# Substitutions at the interface of a nanobody and a MarR family regulator

The target is a MarR family transcriptional regulator from Actinomycetes, or possibly one domain of it: MQDYKQFGFVTNLVARQLERRMAEALRPLDLTPAYLPVIISLSRHQPKTQAELATTLDIRQPTMAQTLGRMERDGLITRTPDGRDRRATSITLTDKTMGLIGQIQDLASDIIDKALEDLSPERRTQLINDLNTVSRSLAQ

The starting binder is a nanobody of 115 residues: EVQLVESGGGLVQTGDSLRLSCAASGSNVMLHSHAWFRQAPGKQRELVARVRYSGRTYYADFAKVRFTISRDTAKQTVYLQMSSLRPEDTAVYYCAVWIFFELYWGQGTQVTVSS

The predicted pose of the binder on its target:
Amino acid sequence: MQDYKQFGFVTNLVARQLERRMAEALRPLDLTPAYLPVIISLSRHQPKTQAELATTLDIRQPTMAQTLGRMERDGLITRTPDGRDRRATSITLTDKTMGLIGQIQDLASDIIDKALEDLSPERRTQLINDLNTVSRSLAQ
Amino acid sequence: EVQLVESGGGLVQTGDSLRLSCAASGSNVMLHSHAWFRQAPGKQRELVARVRYSGRTYYADFAKVRFTISRDTAKQTVYLQMSSLRPEDTAVYYCAVWIFFELYWGQGTQVTVSS
């Protein structure tokens, strides 16, 4: 019972702490954490429509539209007519965004290194394996 | 699509040097952090060395003096130069890349160091 309560509390606390550190790290790049899911999704496979991004990322349509609008103004994405639906637009990352991916990766790695610094390599592996097991249980 | 293919493993003698290569495919793969891991029989896979996009490196204690990780972005290749090899370095060596929060692995190359 105490272990059950602490699990939920600690995992949510760690998630918030990681997000705050990422936001601080992204600030000099004029990026917000809200942009990262879109950047990651498109870097894996592009182009995508707004609807596809909203579905893939489990983000409500109005919020996705707002985020994409800000990203377009900041020069992070471009829109082109979608080949399958002339009324939809396809979204791709700009060269500006592609030029930032390495820096974003390094910042993320720095945060993870800090988070895990007091764990031995063996304990890091075990922690990640256990969290993957939990994630699979929750996905069922 | 990310593929990592290791080469350069084999049977060598104590004291020899060996260079492992990892050919990485994918249009943006070199923008990410790369690493070498190794796994001896009956043991867990352990980090040997990593290199970040910035060029910053990290080495496990056993590797600091004897091994060097490097990369050639133009050839999309990551190297592990191993010197003064010892029998305890016998393992399957794996190339890996972190694409954001996902870790991708090669199939591995065997290194065997005889006395």

The site is largely helical. Target residues M98 to D113 present both nonpolar surface and the acidic side chains D106, D110 and D113, while I40 and R44 contribute from earlier in the chain. Numbering is sequential along each chain and follows no antibody scheme. All structures and binding effects are computed rather than measured. Each step modifies the working design, the best found so far.

## 1. R50S/R52D

In the binder's CDR2, R50 forms a salt bridge with target D113, while R52 pairs with D110 and D113 and rests against D106 and S109. The R50S/R52D variant is predicted to be a weaker binder than the starting design. It cannot be placed reliably, but trading positive charge for negative probably suits this acidic patch poorly.

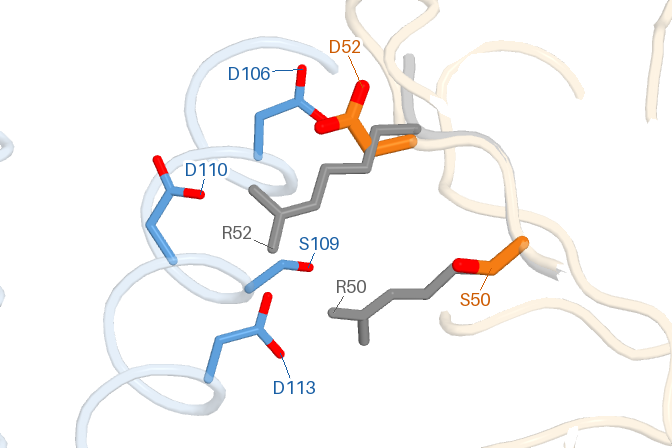
R50S/R52D laid onto the earlier pose, with old side chains gray, new ones orange, and target D106, S109, D110 and D113 blue. Only one of the repeated predictions is pictured each time, with dashes for its possible hydrogen bonds; the description keeps to bonds found in a majority of the models.

## 2. F101V

Binder F101, in CDR3, lies against target I40 and A108. Relative to the working design, F101V makes the predicted interaction weaker. No dependable pose emerges; valine may be too short to cover the same surface.

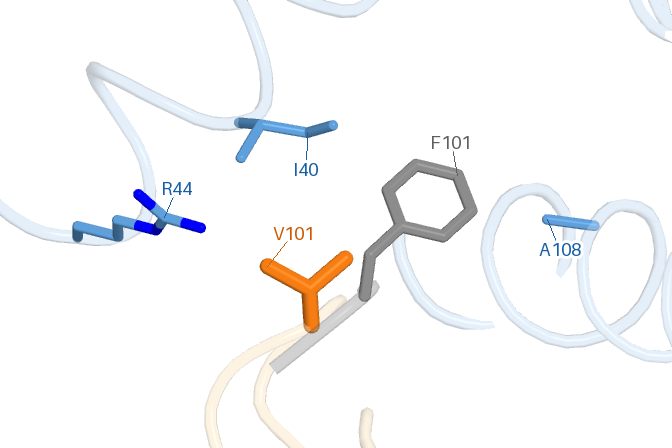
F101V with target I40, R44 and A108.

## 3. W98T

Binder W98, also in CDR3, only grazes target Q105. Carrying W98T, the nanobody roughly matches the working design in predicted binding, and the substitution is not kept. The backbone of T98 hydrogen-bonds to Q105, apparently without net benefit, and the large indole seems dispensable.

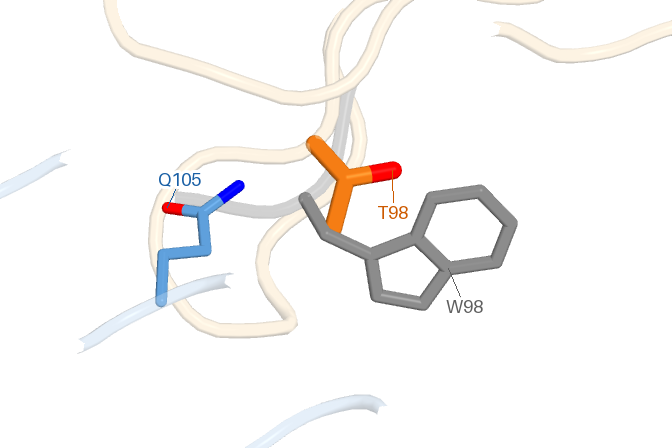
W98T with target Q105.

## 4. R52Y/S54T

Binder R52 pairs with target D110 and D113, and S54 hydrogen-bonds to target D106 through backbone and side chain. With R52Y/S54T, the modelled interaction loses strength. Its geometry is uncertain, and although tyrosine cannot reproduce the salt bridges, threonine may share the blame.

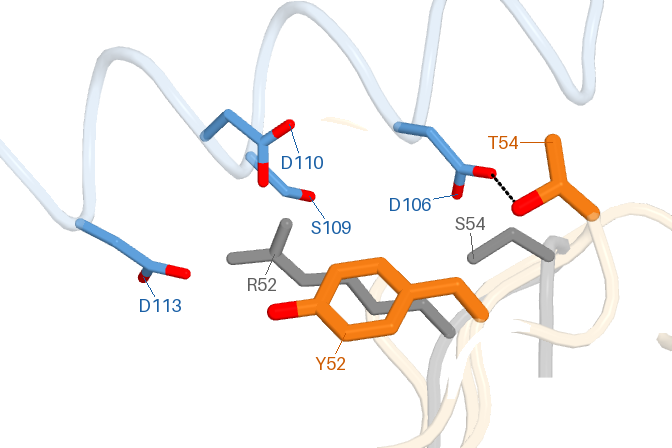
R52Y/S54T with target D106, S109, D110 and D113.

## 5. R52S

R52S alone replaces the binder arginine that spans target D106, S109, D110 and D113. This variant is predicted to bind more weakly than the working design. Although no reliable pose is available, the result isolates R52, whose charge and reach probably both matter.

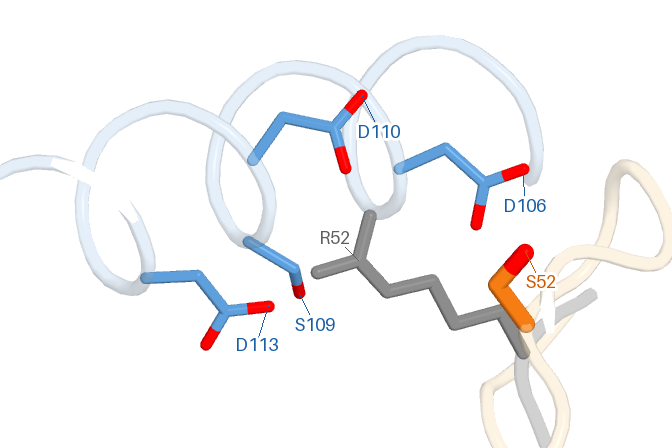
R52S with target D106, S109, D110 and D113.

## 6. S27R/Y53W

Binder S27, in CDR1, has no lasting target contact; Y53, in CDR2, covers target G102 and hydrogen-bonds through its backbone to D106. S27R/Y53W makes the predicted interaction stronger and becomes the working design.

W53 keeps those contacts and also packs against target Q103 and D106, whereas R27 finds no consistent partner. The broader ring plausibly exploits the space left by glycine's lack of a side chain, though the substitutions are not tested separately.

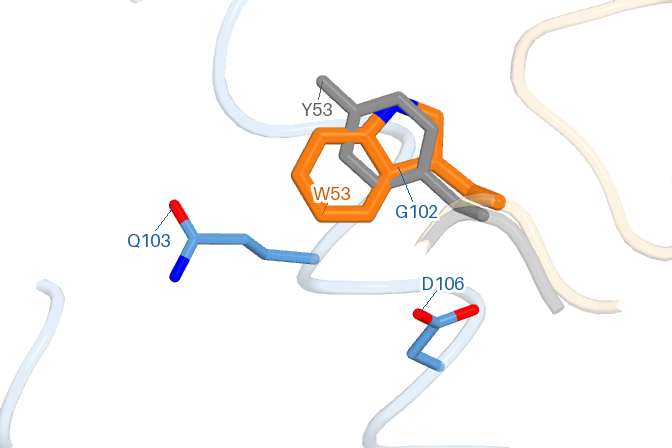
Y53W with target G102, Q103 and D106.

## 7. R52E/R56I

Binder R52 and R56 both form salt bridges with target D110, and R52 also reaches D113. Carrying R52E/R56I, the nanobody falls far below the working design in predicted binding. Its contacts are unresolved, but removing both arginines and adding a carboxylate probably turns attraction into repulsion.

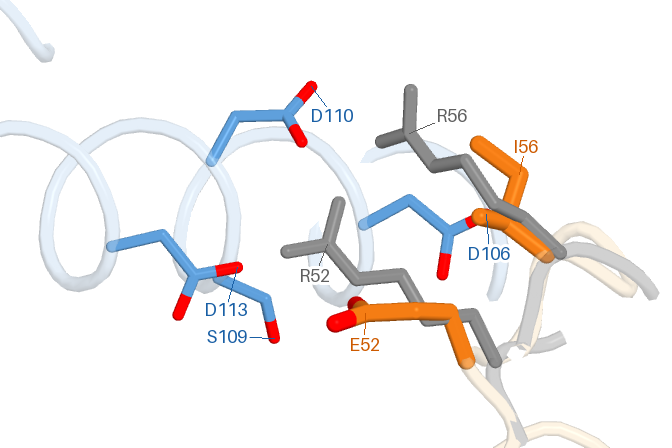
R52E/R56I laid onto the earlier pose, with target D106, S109, D110 and D113.

## 8. I99Y/E102N

In CDR3, binder I99 brushes target R44 and Q105, and E102 forms a salt bridge with R44. With I99Y/E102N, the computed interaction loses a great deal of strength. No trustworthy pose results, so the missing charge and crowding by tyrosine both remain possible causes.

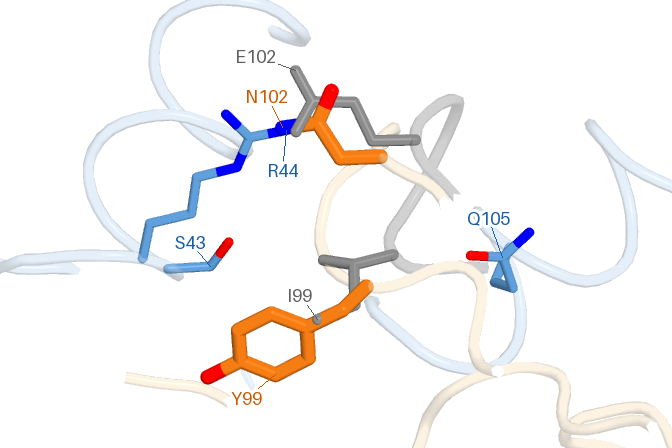
I99Y/E102N laid onto the earlier pose, with target S43, R44 and Q105.

## 9. L31S

Binder L31, in CDR1, sits against target I101. The L31S variant is about equal to the working design in predicted binding and is not adopted.

S31 only skims target G102. Binder R27 gains contacts with target D95 and M98, and N28 bonds to the M98 backbone. These gains may offset the loss of binder R50's salt bridge, W53's backbone hydrogen bond and F101's contact with target A108.

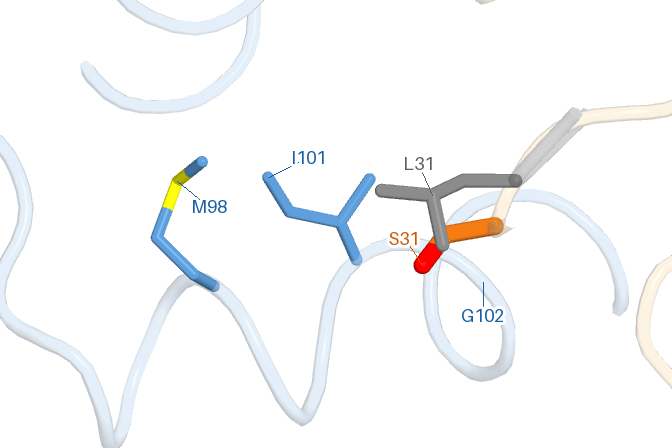
L31S with target M98, I101 and G102.

## 10. W98D

Binder W98 still makes only glancing contact with target Q105. W98D makes the predicted interaction far stronger and is carried forward.

D98 hydrogen-bonds to Q105 through both backbone and side chain. Binder I99 now engages target S43 and R44, and L31 meets target M98, although binder R50's salt bridge and W53's backbone bond disappear. Threonine also removed the indole and made the backbone bond to Q105, so the advantage probably comes from the carboxylate accepting a hydrogen bond and the accompanying fit of CDR3.

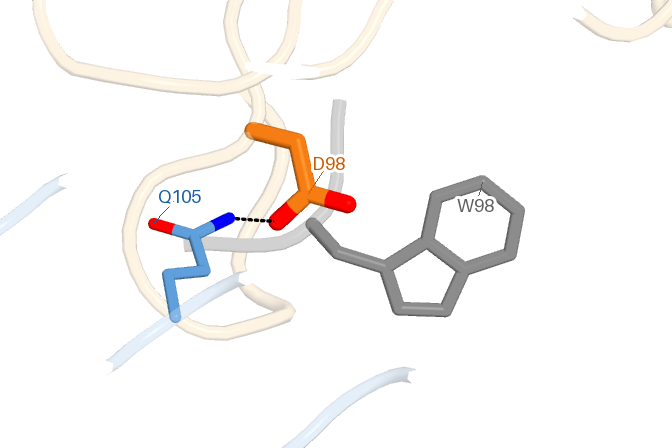
W98D with target Q105.

## 11. L31S/S54D

Binder L31 now touches target M98 and I101, while S54 hydrogen-bonds to target D106. Carrying L31S/S54D, the nanobody outperforms the working design in predicted binding and replaces it.

S31 makes little contact, and D54 keeps the backbone bond but sets its negative charge near D106, so the local contacts do not explain the gain. Rearrangement might: binder R52 switches a salt bridge from target D113 to D106, while binder H32 and R27 settle against target I101 and M98, respectively. L31S was neutral on an earlier background, which does not establish that S54D acts alone.

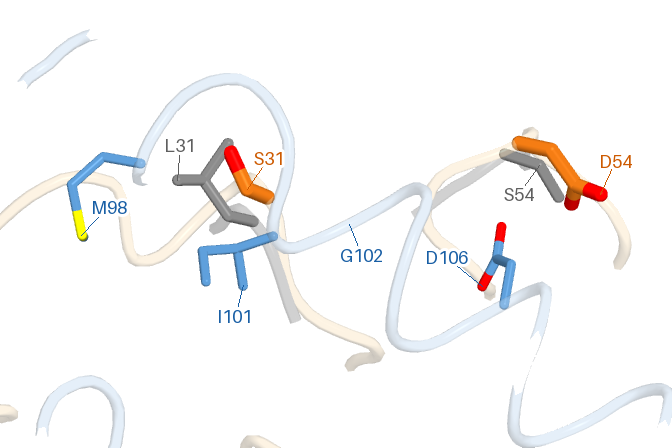
L31S/S54D with target M98, I101, G102 and D106.

## 12. W53S

Binder W53 covers target G102, Q103 and D106. With W53S, the modelled interaction weakens sharply against the working design. Serine scarcely reaches G102 and D106, suggesting that broad coverage of this helix is a major contribution.

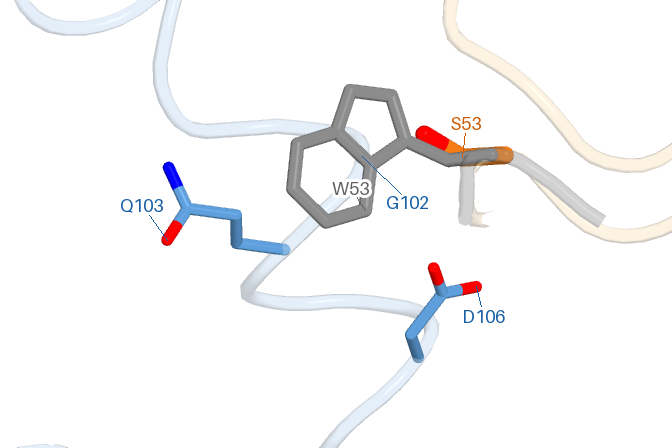
W53S with target G102, Q103 and D106.

## 13. R27F/W53N

Binder R27 now bonds to the backbone of target L93, pairs with D95 and leans on M98; W53 covers the patch around target G102. The R27F/W53N variant is predicted to be a weaker binder than the working design.

F27 has no persistent contact, and N53 retains only G102. Either loss could be responsible, and new hydrogen bonds from binder S31 and R52 to the target backbone apparently do not compensate.

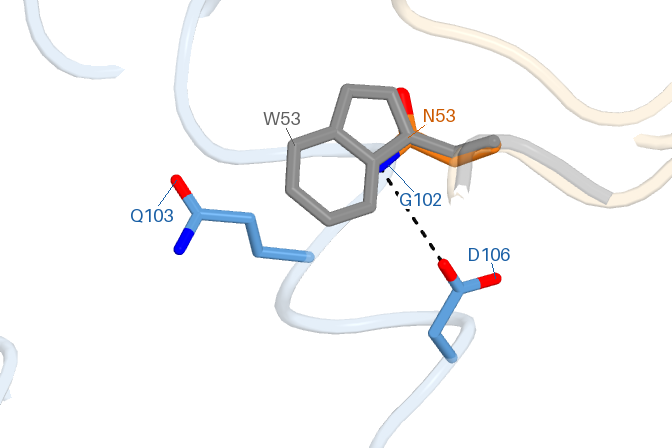
W53N with target G102, Q103 and D106.

## 14. R52Y/W53R

Binder R52 pairs with target D106 and D110, beside W53 on target G102, Q103 and D106. R52Y/W53R makes the predicted interaction far weaker. The variant has no dependable pose, but the result suggests that the charge and the aromatic ring cannot simply trade places.

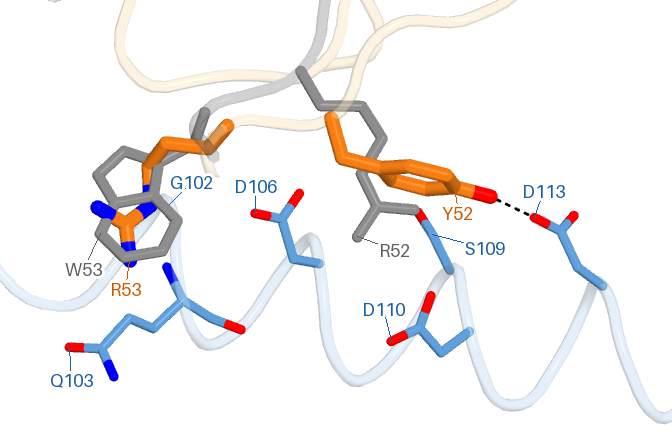
R52Y/W53R with target G102, Q103, D106, S109, D110 and D113.

## 15. N28F/F101Y

Binder N28 touches target M98 and bonds to its backbone, while F101 now lies across target Q105, A108, S109 and I112. Carrying N28F/F101Y, the nanobody about matches the working design in predicted binding, and neither substitution is retained.

F28 exchanges the hydrogen bond for packing against target D95, M98 and G99. Y101 keeps Q105 and I112 and hydrogen-bonds to S109. Binder R27 loses its packing and D98 its backbone bond, so gains and losses may cancel.

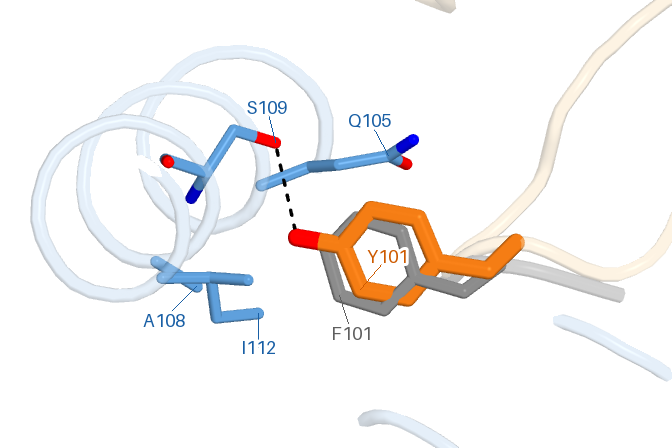
F101Y with target Q105, A108, S109 and I112.

## 16. D54Q/E102Y

Binder D54 sits close to the like charge of target D106, and E102 forms a salt bridge with target R44. With D54Q/E102Y, the computed interaction loses strength.

Q54 keeps the backbone bond without the repulsion, but Y102 hardly meets R44. Losing that salt bridge is a plausible cause, although binder R52 also shifts from target D106 back to D113.

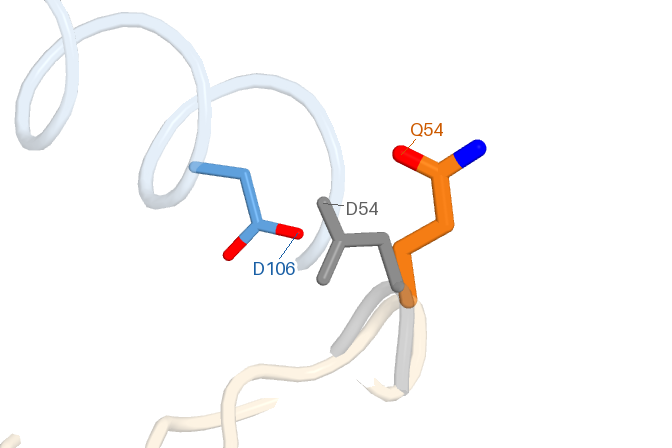
D54Q with target D106.

## 17. R56P/F101G

Binder R56 pairs with target D110, and F101 covers the target helix between Q105 and I112. The R56P/F101G variant is expected to bind more weakly than the working design.

P56 makes no stable contact, and G101 only brushes Q105. Binder R52 also loses its bridge to D110, and D54 its backbone bond. Beyond removing useful side chains, proline and glycine may alter the shapes of the loops.

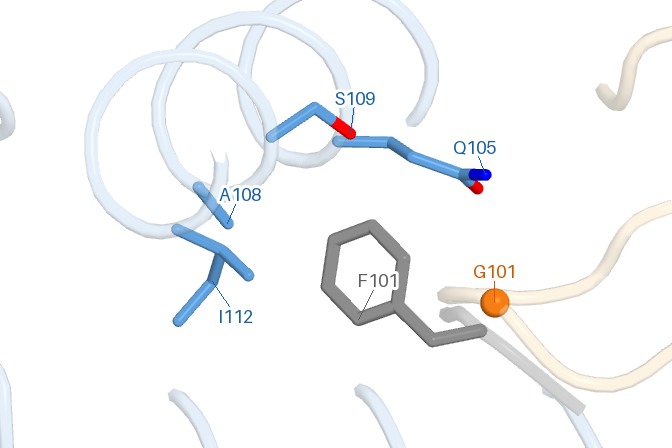
F101G with target Q105, A108, S109 and I112.

## The resulting design and the target's preferences

The best design overall comes from step 11 and carries S27R/L31S/Y53W/S54D/W98D. Its interface is modelled with confidence, and its predicted binding is far stronger than that of the starting nanobody.

Its sequence is: EVQLVESGGGLVQTGDSLRLSCAASGRNVMSHSHAWFRQAPGKQRELVARVRWDGRTYYADFAKVRFTISRDTAKQTVYLQMSSLRPEDTAVYYCAVDIFFELYWGQGTQVTVSS

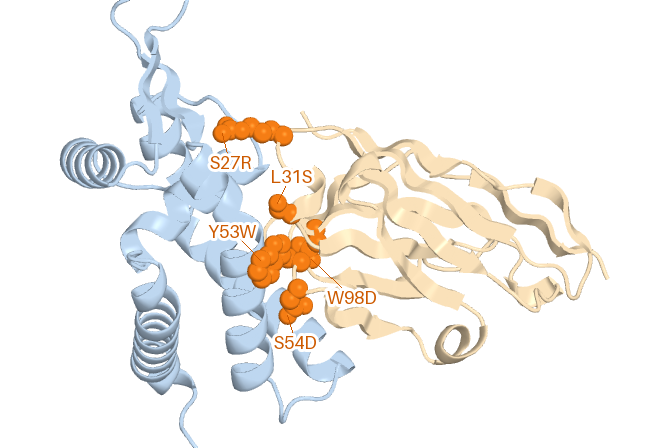
The final complex, with the target pale blue, the binder pale orange and the substituted side chains as orange spheres.

In CDR2, the predictions favor arginine at binder position 52, facing target D106 and D110, and a broad aromatic side chain at 53, over target G102. In CDR3, they favor aspartate at 98 to hydrogen-bond with target Q105, and an aromatic ring at 101. Binder F100 lies against target I40, I101 and I104, and binder H32 bonds to Q105, but neither is varied.

Support for binder R27, R56 and E102, which complement target D95, D110 and R44 respectively, comes only from paired substitutions, as does support for binder D54. Position 31 tolerates a small polar residue. The predictions disfavor replacing R52, shrinking the rings at 53 or 101, and combinations that remove the acidic partner of target R44.